# Mutating a nanobody against a winged helix-turn-helix protein

The target was a winged helix-turn-helix domain-containing protein from Bacteroidota.

Target sequence: METIRIDSDAGIIWQVINDNKDIKITDLKKQTKMEIKNIYLALGWLARENKVLFSERENELAISLIQ

Starting nanobody, numbered sequentially along the chain: DVQLVESGGGLVQAGGSLRLSCAASGFTFSDHGMYWGRQAPGKGREWVSGINSDGGSTAYASSVKGRFTISRDNAKNTLYLQMNNLKPEDTALYYCVKPGSRPGGSYGIDDPDNYWGQGTQVTVSS

Structure prediction before any mutation:
């Protein structure tokens, strides 16, 4: 059930990014307690749906919402 | 038909605790992430907490982090919210929410494809 988990993970990730407006990948990991591999799967899911933007902040990957 | 029935609300003094439950039916509960939402009088809907389909990951709004704990029991089709150290600003109607899954939908709490229960009232007095 990888796709089911990825979908529900994406929902969690989206809500955390929305609450923080912009978040570094390490803070996203702390807030969700999600394994980093599952974070990237969820981010890929969101990126395919055109929901997120990737940037660099302090030499670290950061994520924000499109719009 | 999707049905979400919340319970466990009530009147409690500040600093107190409540445990909310949500009985889910009409869908495969273990296939979906779930949220708790709330709405205070005269305010918009607010996402409170979320949990992924197997319960392995959780997240919280900054206003409740460290005080509230979301959990689920997939064998019982039940979602829970343990609320500790309650404050008057936590006063709201609390909703169990099943996120919609339509392609191209949004993830926001106000997405029209989300399913909401009837809500359970939590009132925190000072």
């Amino acid at each position: 059930m990888e796709t089911i988990r990825i979908d529900s993970d994406a929902g969690i990730i989206w809500q955390v990014i929305n609450d923080n407006k912009d978040i570094k990948i390490t803070d996203l990991k702390k807030q969700t307690k999600m394994e980093i591999k599952n974070i990237y799967l969820a981010l890929g899911w969101l990126a395919r749906e055109n929901k997120v933007l990737f940037s660099e902040r302090e030499n670290e990957l950061a994520i924000s919402l499109i719009q | 038909d999707v049905q979400l029935v919340e319970s466990g609300g009530g009147l409690v003094q500040a600093g107190g605790s409540l445990r909310l439950s949500c009985a889910a039916s009409g869908f495969t509960f273990s296939d979906h992430g779930m949220y708790w939402g709330r709405q205070a009088p005269g305010k918009g809907r607010e996402w409170v907490s979320g949990i992924n389909s197997d319960g392995g990951s959780t997240a919280y709004a900054s206003s409740v982090k460290g005080r509230f704990t979301i959990s689920r029991d997939n064998a019982k089709n039940t979602l829970y919210l343990q609320m500790n150290n309650l404050k008057p600003e936590d006063t709201a109607l609390y909703y169990c929410v099943k996120p919609g899954s339509r392609p191209g939908g949004s993830y926001g709490i106000d997405d029209p494809d989300n399913y909401w229960g009837q809500g359970t009232q939590v009132t925190v007095s000072s």

All structures and changes in binding were computed predictions, not measurements.

## 1. Y35H and G50S

The binder's Y35, in CDR1, rested against target Q15, while G50, in CDR2, grazed target I12. With Y35H and G50S made, binding was predicted to be better, and the mutant became the incumbent.

H35 only brushed Q15, S50 lightly touched I12 and Q15, and binder framework residue W47 gained packing against target D19. A smaller ring at 35 may have fitted more easily against the target helix, though this pair could not separate the mutations' effects.

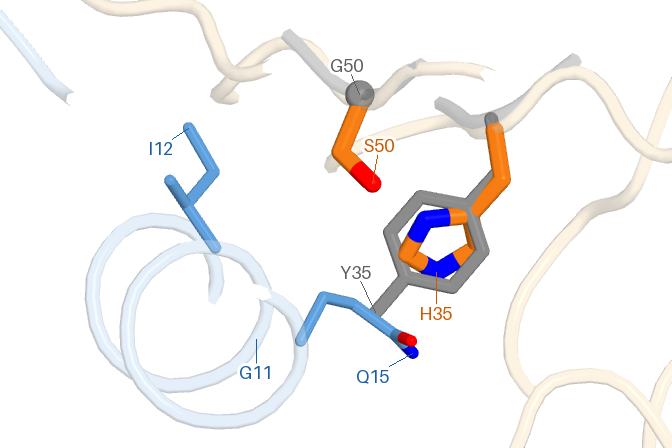
Y35H and G50S beside target G11, I12 and Q15, with old side chains gray, new ones orange and target residues blue. These views use one predicted model apiece and draw its polar contacts as dashes; the text goes by what most predictions agree on, which may be fewer bonds.

## 2. D54A and Y107S

In CDR2, D54 formed a salt bridge with target R5. In CDR3, Y107 nestled among target A10, G11, W14, L46, E49 and K51, with hydrogen bonds to W45 and E49 and a backbone hydrogen bond to Q15. As modelled, the D54A/Y107S mutant bound far less tightly than the incumbent and was dropped.

A54 had no lasting contact, and S107 only packed against W14 and hydrogen-bonded to K51. Binder D31 and N52 also lost packing. New backbone hydrogen bonds from CDR3 apparently could not offset an emptied pocket and a broken charge pair.

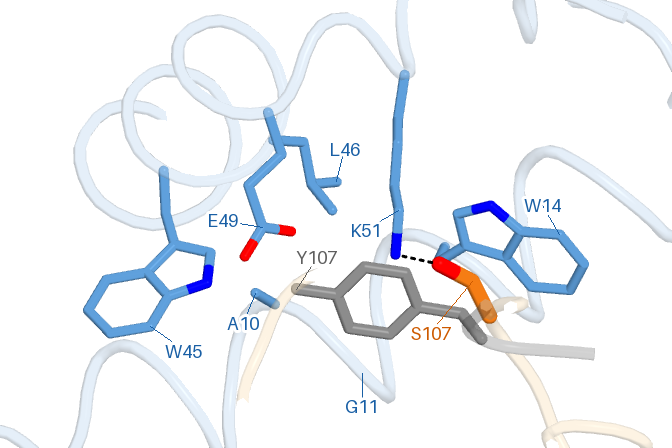
Y107S with target A10, G11, W14, W45, L46, E49 and K51.

## 3. G56H and I109P

G56 in CDR2 and I109 in CDR3 made glancing contact with target R5 and Q15, respectively. In the presence of G56H and I109P, predicted binding appeared diminished, so the incumbent stayed.

Neither new residue held a target contact. Binder S50 and G104 gained contacts, but Y107 lost its hydrogen bond to target W45. Proline restricts the backbone and may have shifted the loop carrying Y107, although G56H could also have contributed.

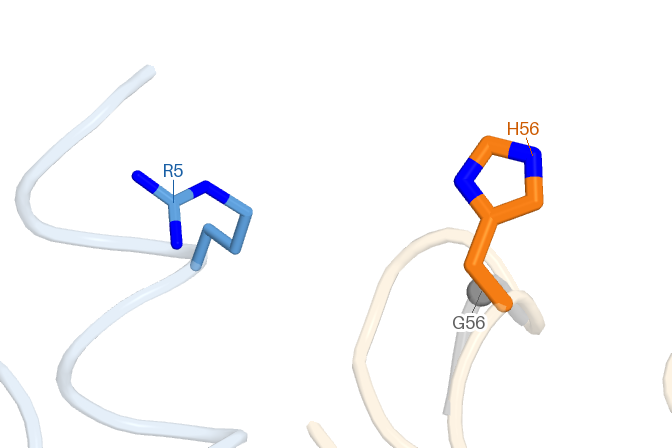
G56H beside target R5.

## 4. S50V and T58S

Within CDR2, S50 lightly touched target I12 and Q15, and T58 skimmed target I12, Q31 and T32. When S50V and T58S were applied, computed binding stayed about flat, and neither was kept.

V50 packed against I12, but backbone hydrogen bonds from binder S62 to target D19 and from binder Y107 to target Q15 disappeared. The hydrophobic gain and polar losses may have cancelled.

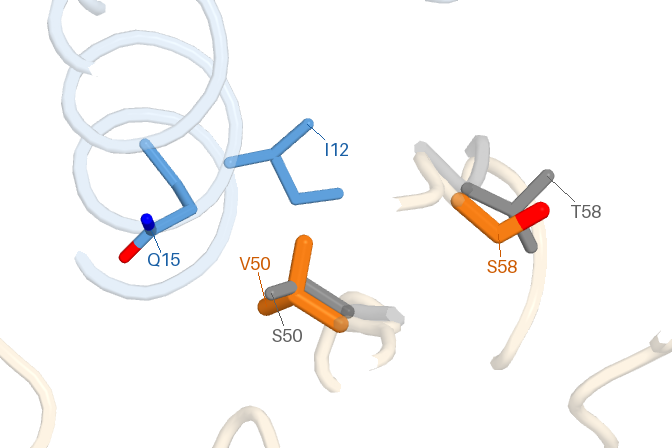
T58S and S50V with target I12 and Q15.

## 5. H32N

One change was made in CDR1: H32N, where the histidine had only grazed target S8. The predicted outcome for binding was essentially no change, and H32 was retained.

N32 touched S8 just as faintly, suggesting that neither side chain contributed much to the interface.

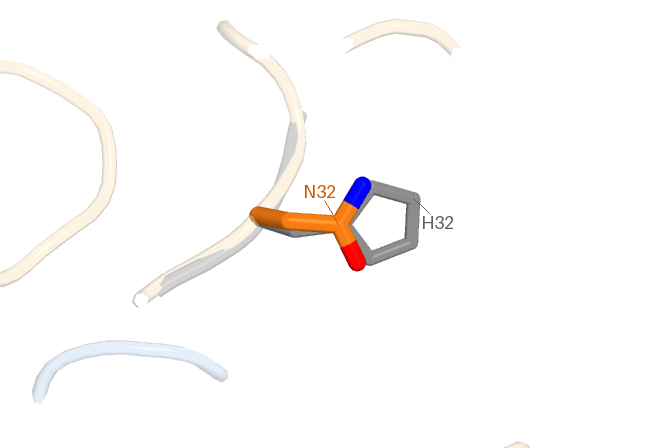
H32N, with no target residue near enough to be drawn.

## 6. N52Y

N52 in CDR2 lay against target S8 and I12 and hydrogen-bonded to D9. With N52Y made, binding was expected to be far poorer, and the mutation was discarded.

The mutant could not be placed on the target with confidence, so its contacts were unknown. Plausibly, the bulky ring could neither fit where asparagine had met the helix nor reproduce its short-reach hydrogen bond.

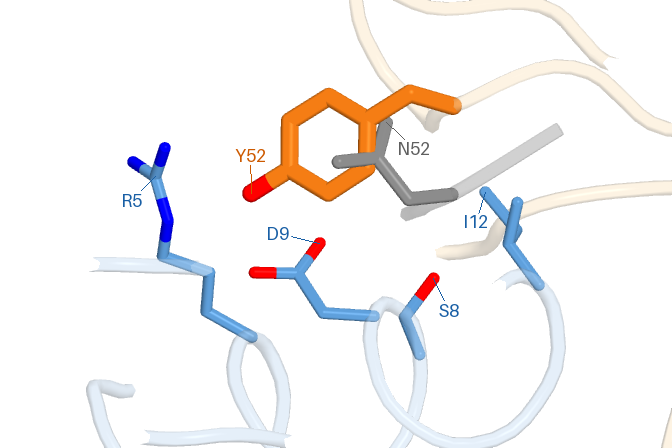
N52Y with target R5, S8, D9 and I12.

## 7. H35Y and Y107Q

Binder H35 brushed target Q15, while Y107 filled the pocket around target W14 and L46. The H35Y/Y107Q mutant was predicted to bind less tightly than the incumbent and was set aside.

Y35 grazed target G11, and Q107 packed only against target K51. Binder S57 and I109 gained contacts, but D54 lost its salt bridge to target R5. Glutamine offers polar groups without a broad ring and probably filled the pocket poorly, though H35Y may have shared the cost.

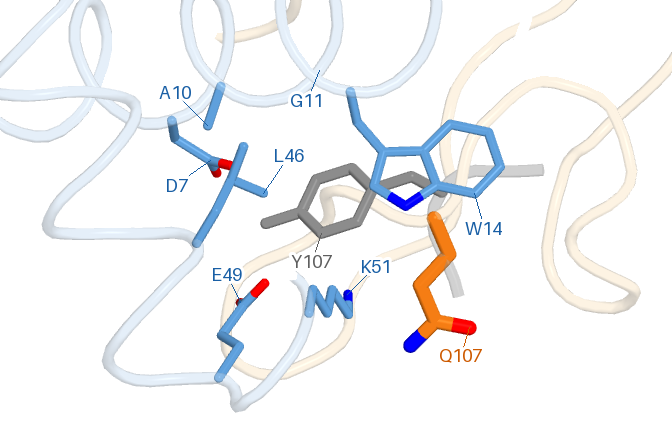
Y107Q with target D7, A10, G11, W14, L46, E49 and K51.

## 8. D54Y and R102K

Binder D54 paired with target R5, whereas R102 in CDR3 had no persistent target contact. In the presence of D54Y and R102K, modelled binding appeared reduced, and the incumbent stood.

Neither Y54 nor K102 engaged the target, although binder S57 gained packing against target M34. Since R102K preserved the charge of a noncontacting residue, the lost salt bridge was the likelier cause.

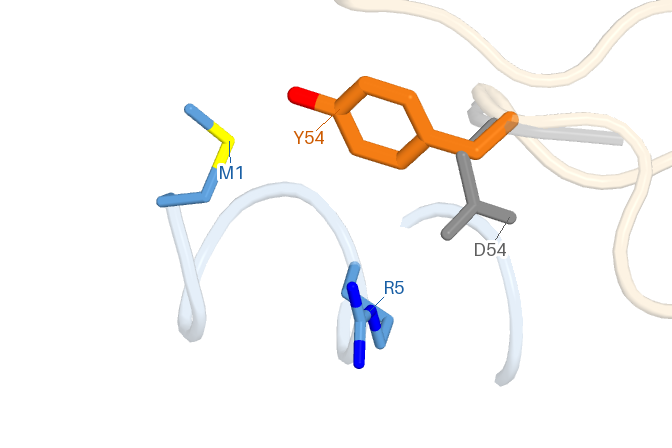
D54Y beside target M1 and R5.

## 9. T58M

Binder T58 sat at the fringe of target I12, Q31 and T32. When T58M was applied, predicted binding stayed roughly level, so threonine remained.

M58 made the same faint contacts. Its longer, more hydrophobic side chain apparently found no pocket to fill.

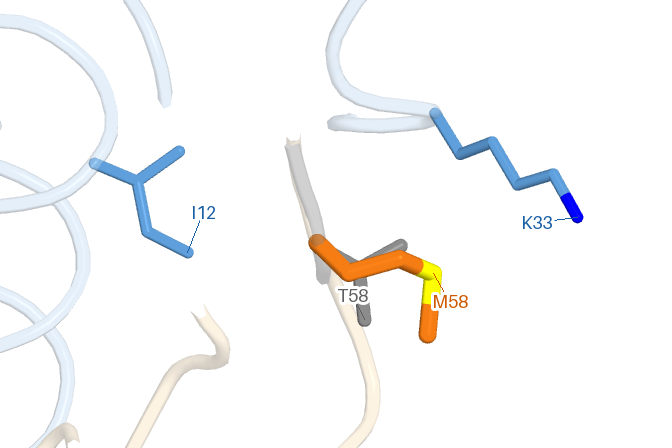
T58M with target I12 and K33.

## 10. D31E and Y107F

D31 in CDR1 leaned on target I4, and binder Y107 hydrogen-bonded to target W45 and E49 from within its pocket. The binder received D31E and Y107F. The computed outcome was a decline in binding, and neither was carried forward.

E31 still packed against I4. F107 kept most of the ring's packing and the backbone bond to target Q15, but lost the E49 packing and the hydrogen bonds to W45 and E49. The missing hydroxyl was the probable cause, despite added packing by binder S50 and S57, though D31E was not tested separately.

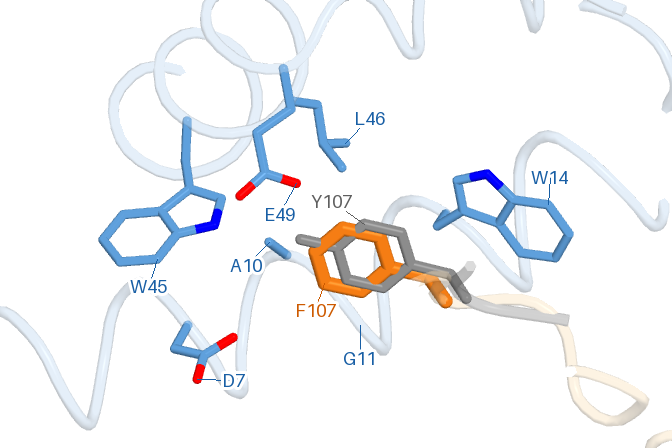
Y107F with target D7, A10, G11, W14, W45, L46 and E49.

## 11. G33L and G56Q

G33 in CDR1 just reached target S8, and G56 in CDR2 just reached target R5. With G33L and G56Q made, binding was predicted to be comparable, and both glycines stayed.

L33 packed against target S8, G11 and I12, Q56 still only grazed R5, and binder H35 settled against target Q15. The contacts did not explain why this extra packing brought no benefit.

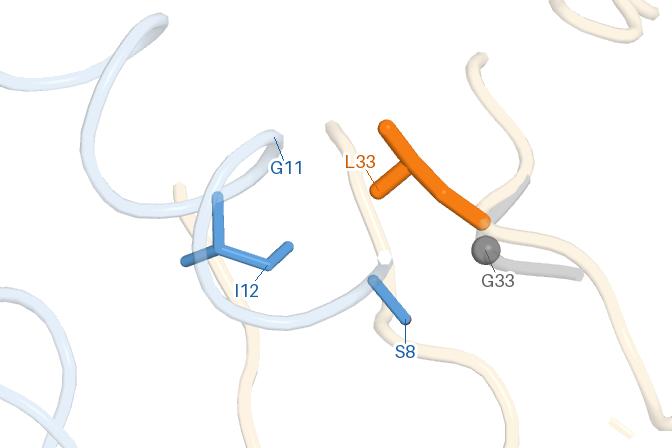
G33L beside target S8, G11 and I12.

## 12. S50G

Binder S50 lightly touched target I12 and Q15, and S50G restored the starting residue. Taken alone, this mutation was predicted to give tighter binding than the incumbent, and it was adopted.

G50 grazed I12, while binder H35 now packed against I12 and S57 against target M34. Packing of binder W47 against target D19 and of Y107 against target A10 was lost. Glycine may have left H35 room that serine and valine did not. The new incumbent differed from the start only by Y35H, which isolated that mutation as favorable.

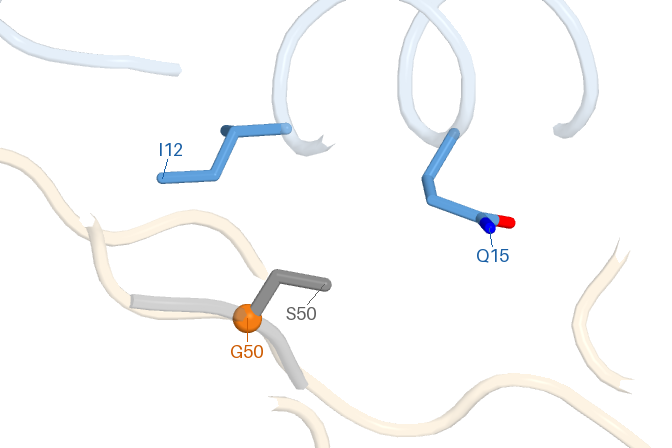
S50G with target I12 and Q15.

## 13. T58S and G108I

Binder T58 skimmed target Q31 and T32, and G108 in CDR3 skimmed target W14 and Q15. In the presence of T58S and G108I, predicted binding appeared largely unaffected, and the pair was not kept.

S58 touched target I12, Q31 and T32 only lightly, while I108 packed against W14. That contact may have added little because binder Y107 already engaged the same tryptophan.

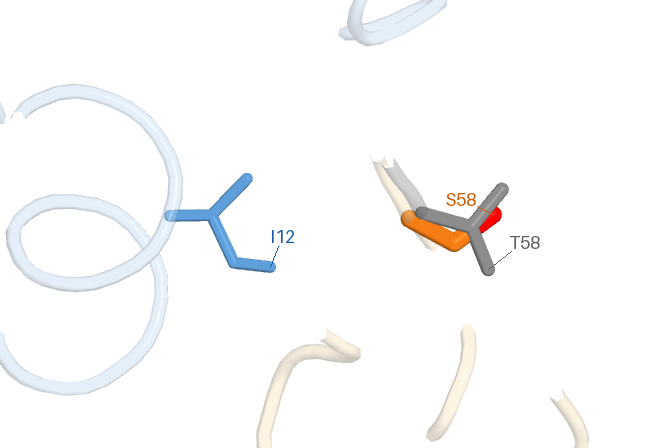
T58S beside target I12.

## 14. S57Y and P112R

S57 in CDR2 rested on target loop residue M34, and P112 in CDR3 made no consistent contact. When S57Y and P112R were applied, computed binding went down, leaving the incumbent in place.

Y57 packed against target D9, M34 and N38 and hydrogen-bonded to N38, while R112 found no stable partner. Binder G104 gained a backbone hydrogen bond to target K51, but H35 lost its packing against target I12. The larger residue may have nudged the binder out of position, or losing proline may have loosened CDR3.

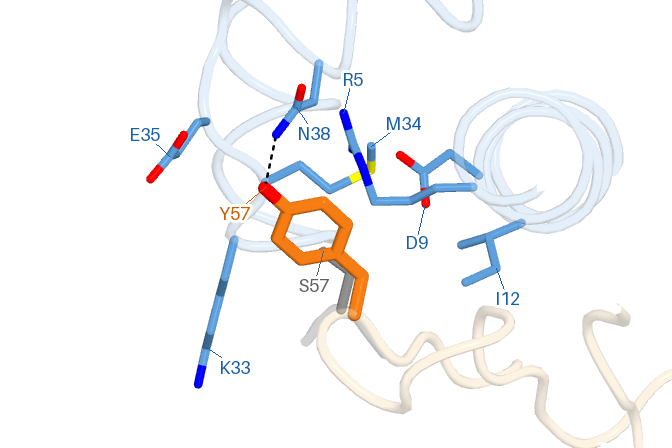
S57Y with target R5, D9, I12, K33, M34, E35 and N38.

## 15. S53L and T58S

S53 in CDR2 held target S8 through side-chain and backbone hydrogen bonds, and T58 lay lightly against target Q31 and T32. The binder received S53L and T58S. The predicted outcome was an improvement in binding, and this mutant became the incumbent.

L53 kept the backbone bond to S8 and packed against target I4 and R5, while S58 formed a backbone-to-backbone hydrogen bond with T32. Binder Y107 regained packing against target A10, and N52 lost it against S8. Leucine plausibly suited I4 and the aliphatic stretch of R5. Earlier pairs containing T58S had been neutral, which pointed toward S53L, but the new T32 bond left the credit unresolved.

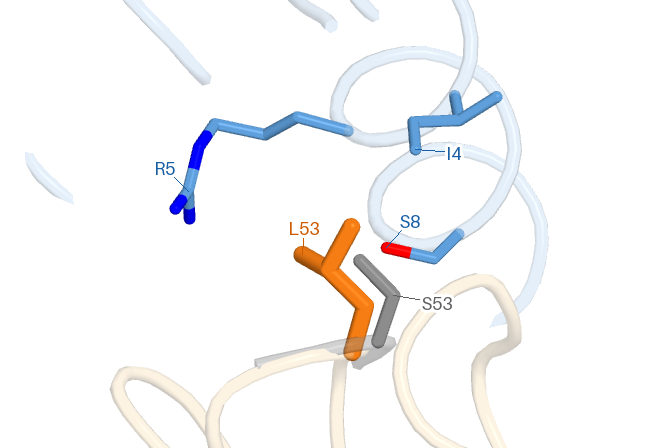
S53L with target I4, R5 and S8.

## 16. L53M and S106W

Binder L53 covered target I4 and R5 and made a backbone bond to S8, while S106 in CDR3 grazed target K51. With L53M and S106W made, binding was expected to be much poorer, and both were dropped.

M53 retained leucine's contacts and added packing against S8. W106 had no lasting contact, and binder S58 lost its backbone bond with target T32. Tryptophan may have been hard to accommodate beside binder Y107, but the contacts did not account for so large a decline.

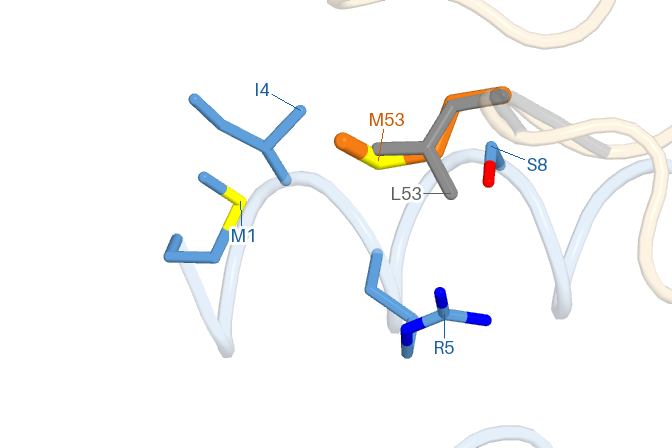
L53M with target M1, I4, R5 and S8.

## 17. H35Y

Binder H35 packed against target I12, and H35Y restored the starting tyrosine. Taken alone, the H35Y mutant was predicted to bind less tightly than the incumbent, so histidine stayed.

Y35 merely brushed target G11, I12 and Q15. This supported the inference that the smaller ring sat better against the helix.

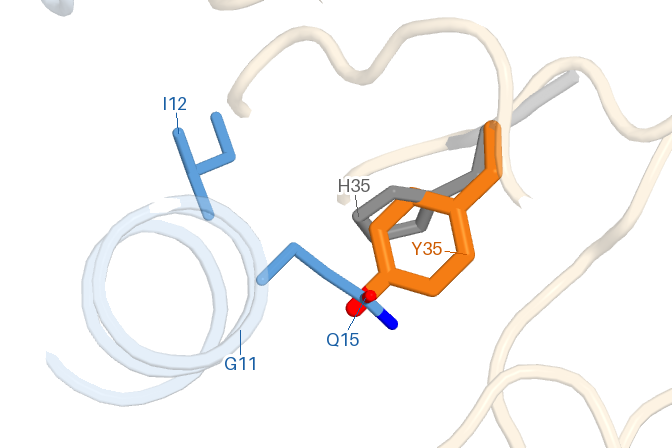
H35Y beside target G11, I12 and Q15.

## The resulting design

The best design was mutant 15, carrying Y35H, S53L and T58S. It was predicted to bind far better than the start, with a confidently modelled interface.

Final sequence: DVQLVESGGGLVQAGGSLRLSCAASGFTFSDHGMHWGRQAPGKGREWVSGINLDGGSSAYASSVKGRFTISRDNAKNTLYLQMNNLKPEDTALYYCVKPGSRPGGSYGIDDPDNYWGQGTQVTVSS

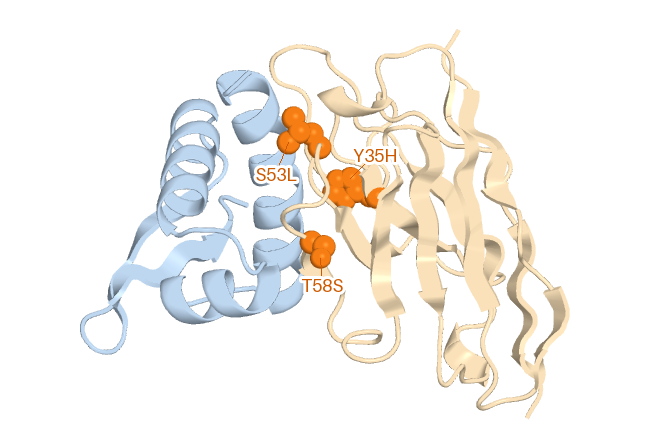
The whole final complex, with the target pale blue, the binder pale orange and side chains that differ from the start as orange spheres.

## What this target wants from a binder

The predictions favored tyrosine at binder position 107, with its ring among target A10, G11, W14, L46 and K51 and its hydroxyl reaching W45 and E49. Mutants carrying serine, glutamine or even phenylalanine there all fared worse, though each included another mutation.

In CDR2, they favored compact, polar N52 against target D9, hydrophobic L53 against target I4 and R5, and acidic D54 opposite R5. Small serines at 57 and 58 met target M34 and the backbone of T32, although position 58 tolerated other side chains. Near target I12, histidine at binder position 35 and glycine at 50 each had support from a single-mutation comparison.

The clearest thing to avoid was tyrosine at 52. Mutants with large aromatics at 54, 57 or 106, or with G56H and I109P together, also lost predicted binding. Added packing from 33 or 108 brought no evident gain, so the predictions favored preserving the tyrosine pocket and polar pairings over simply touching more of the target.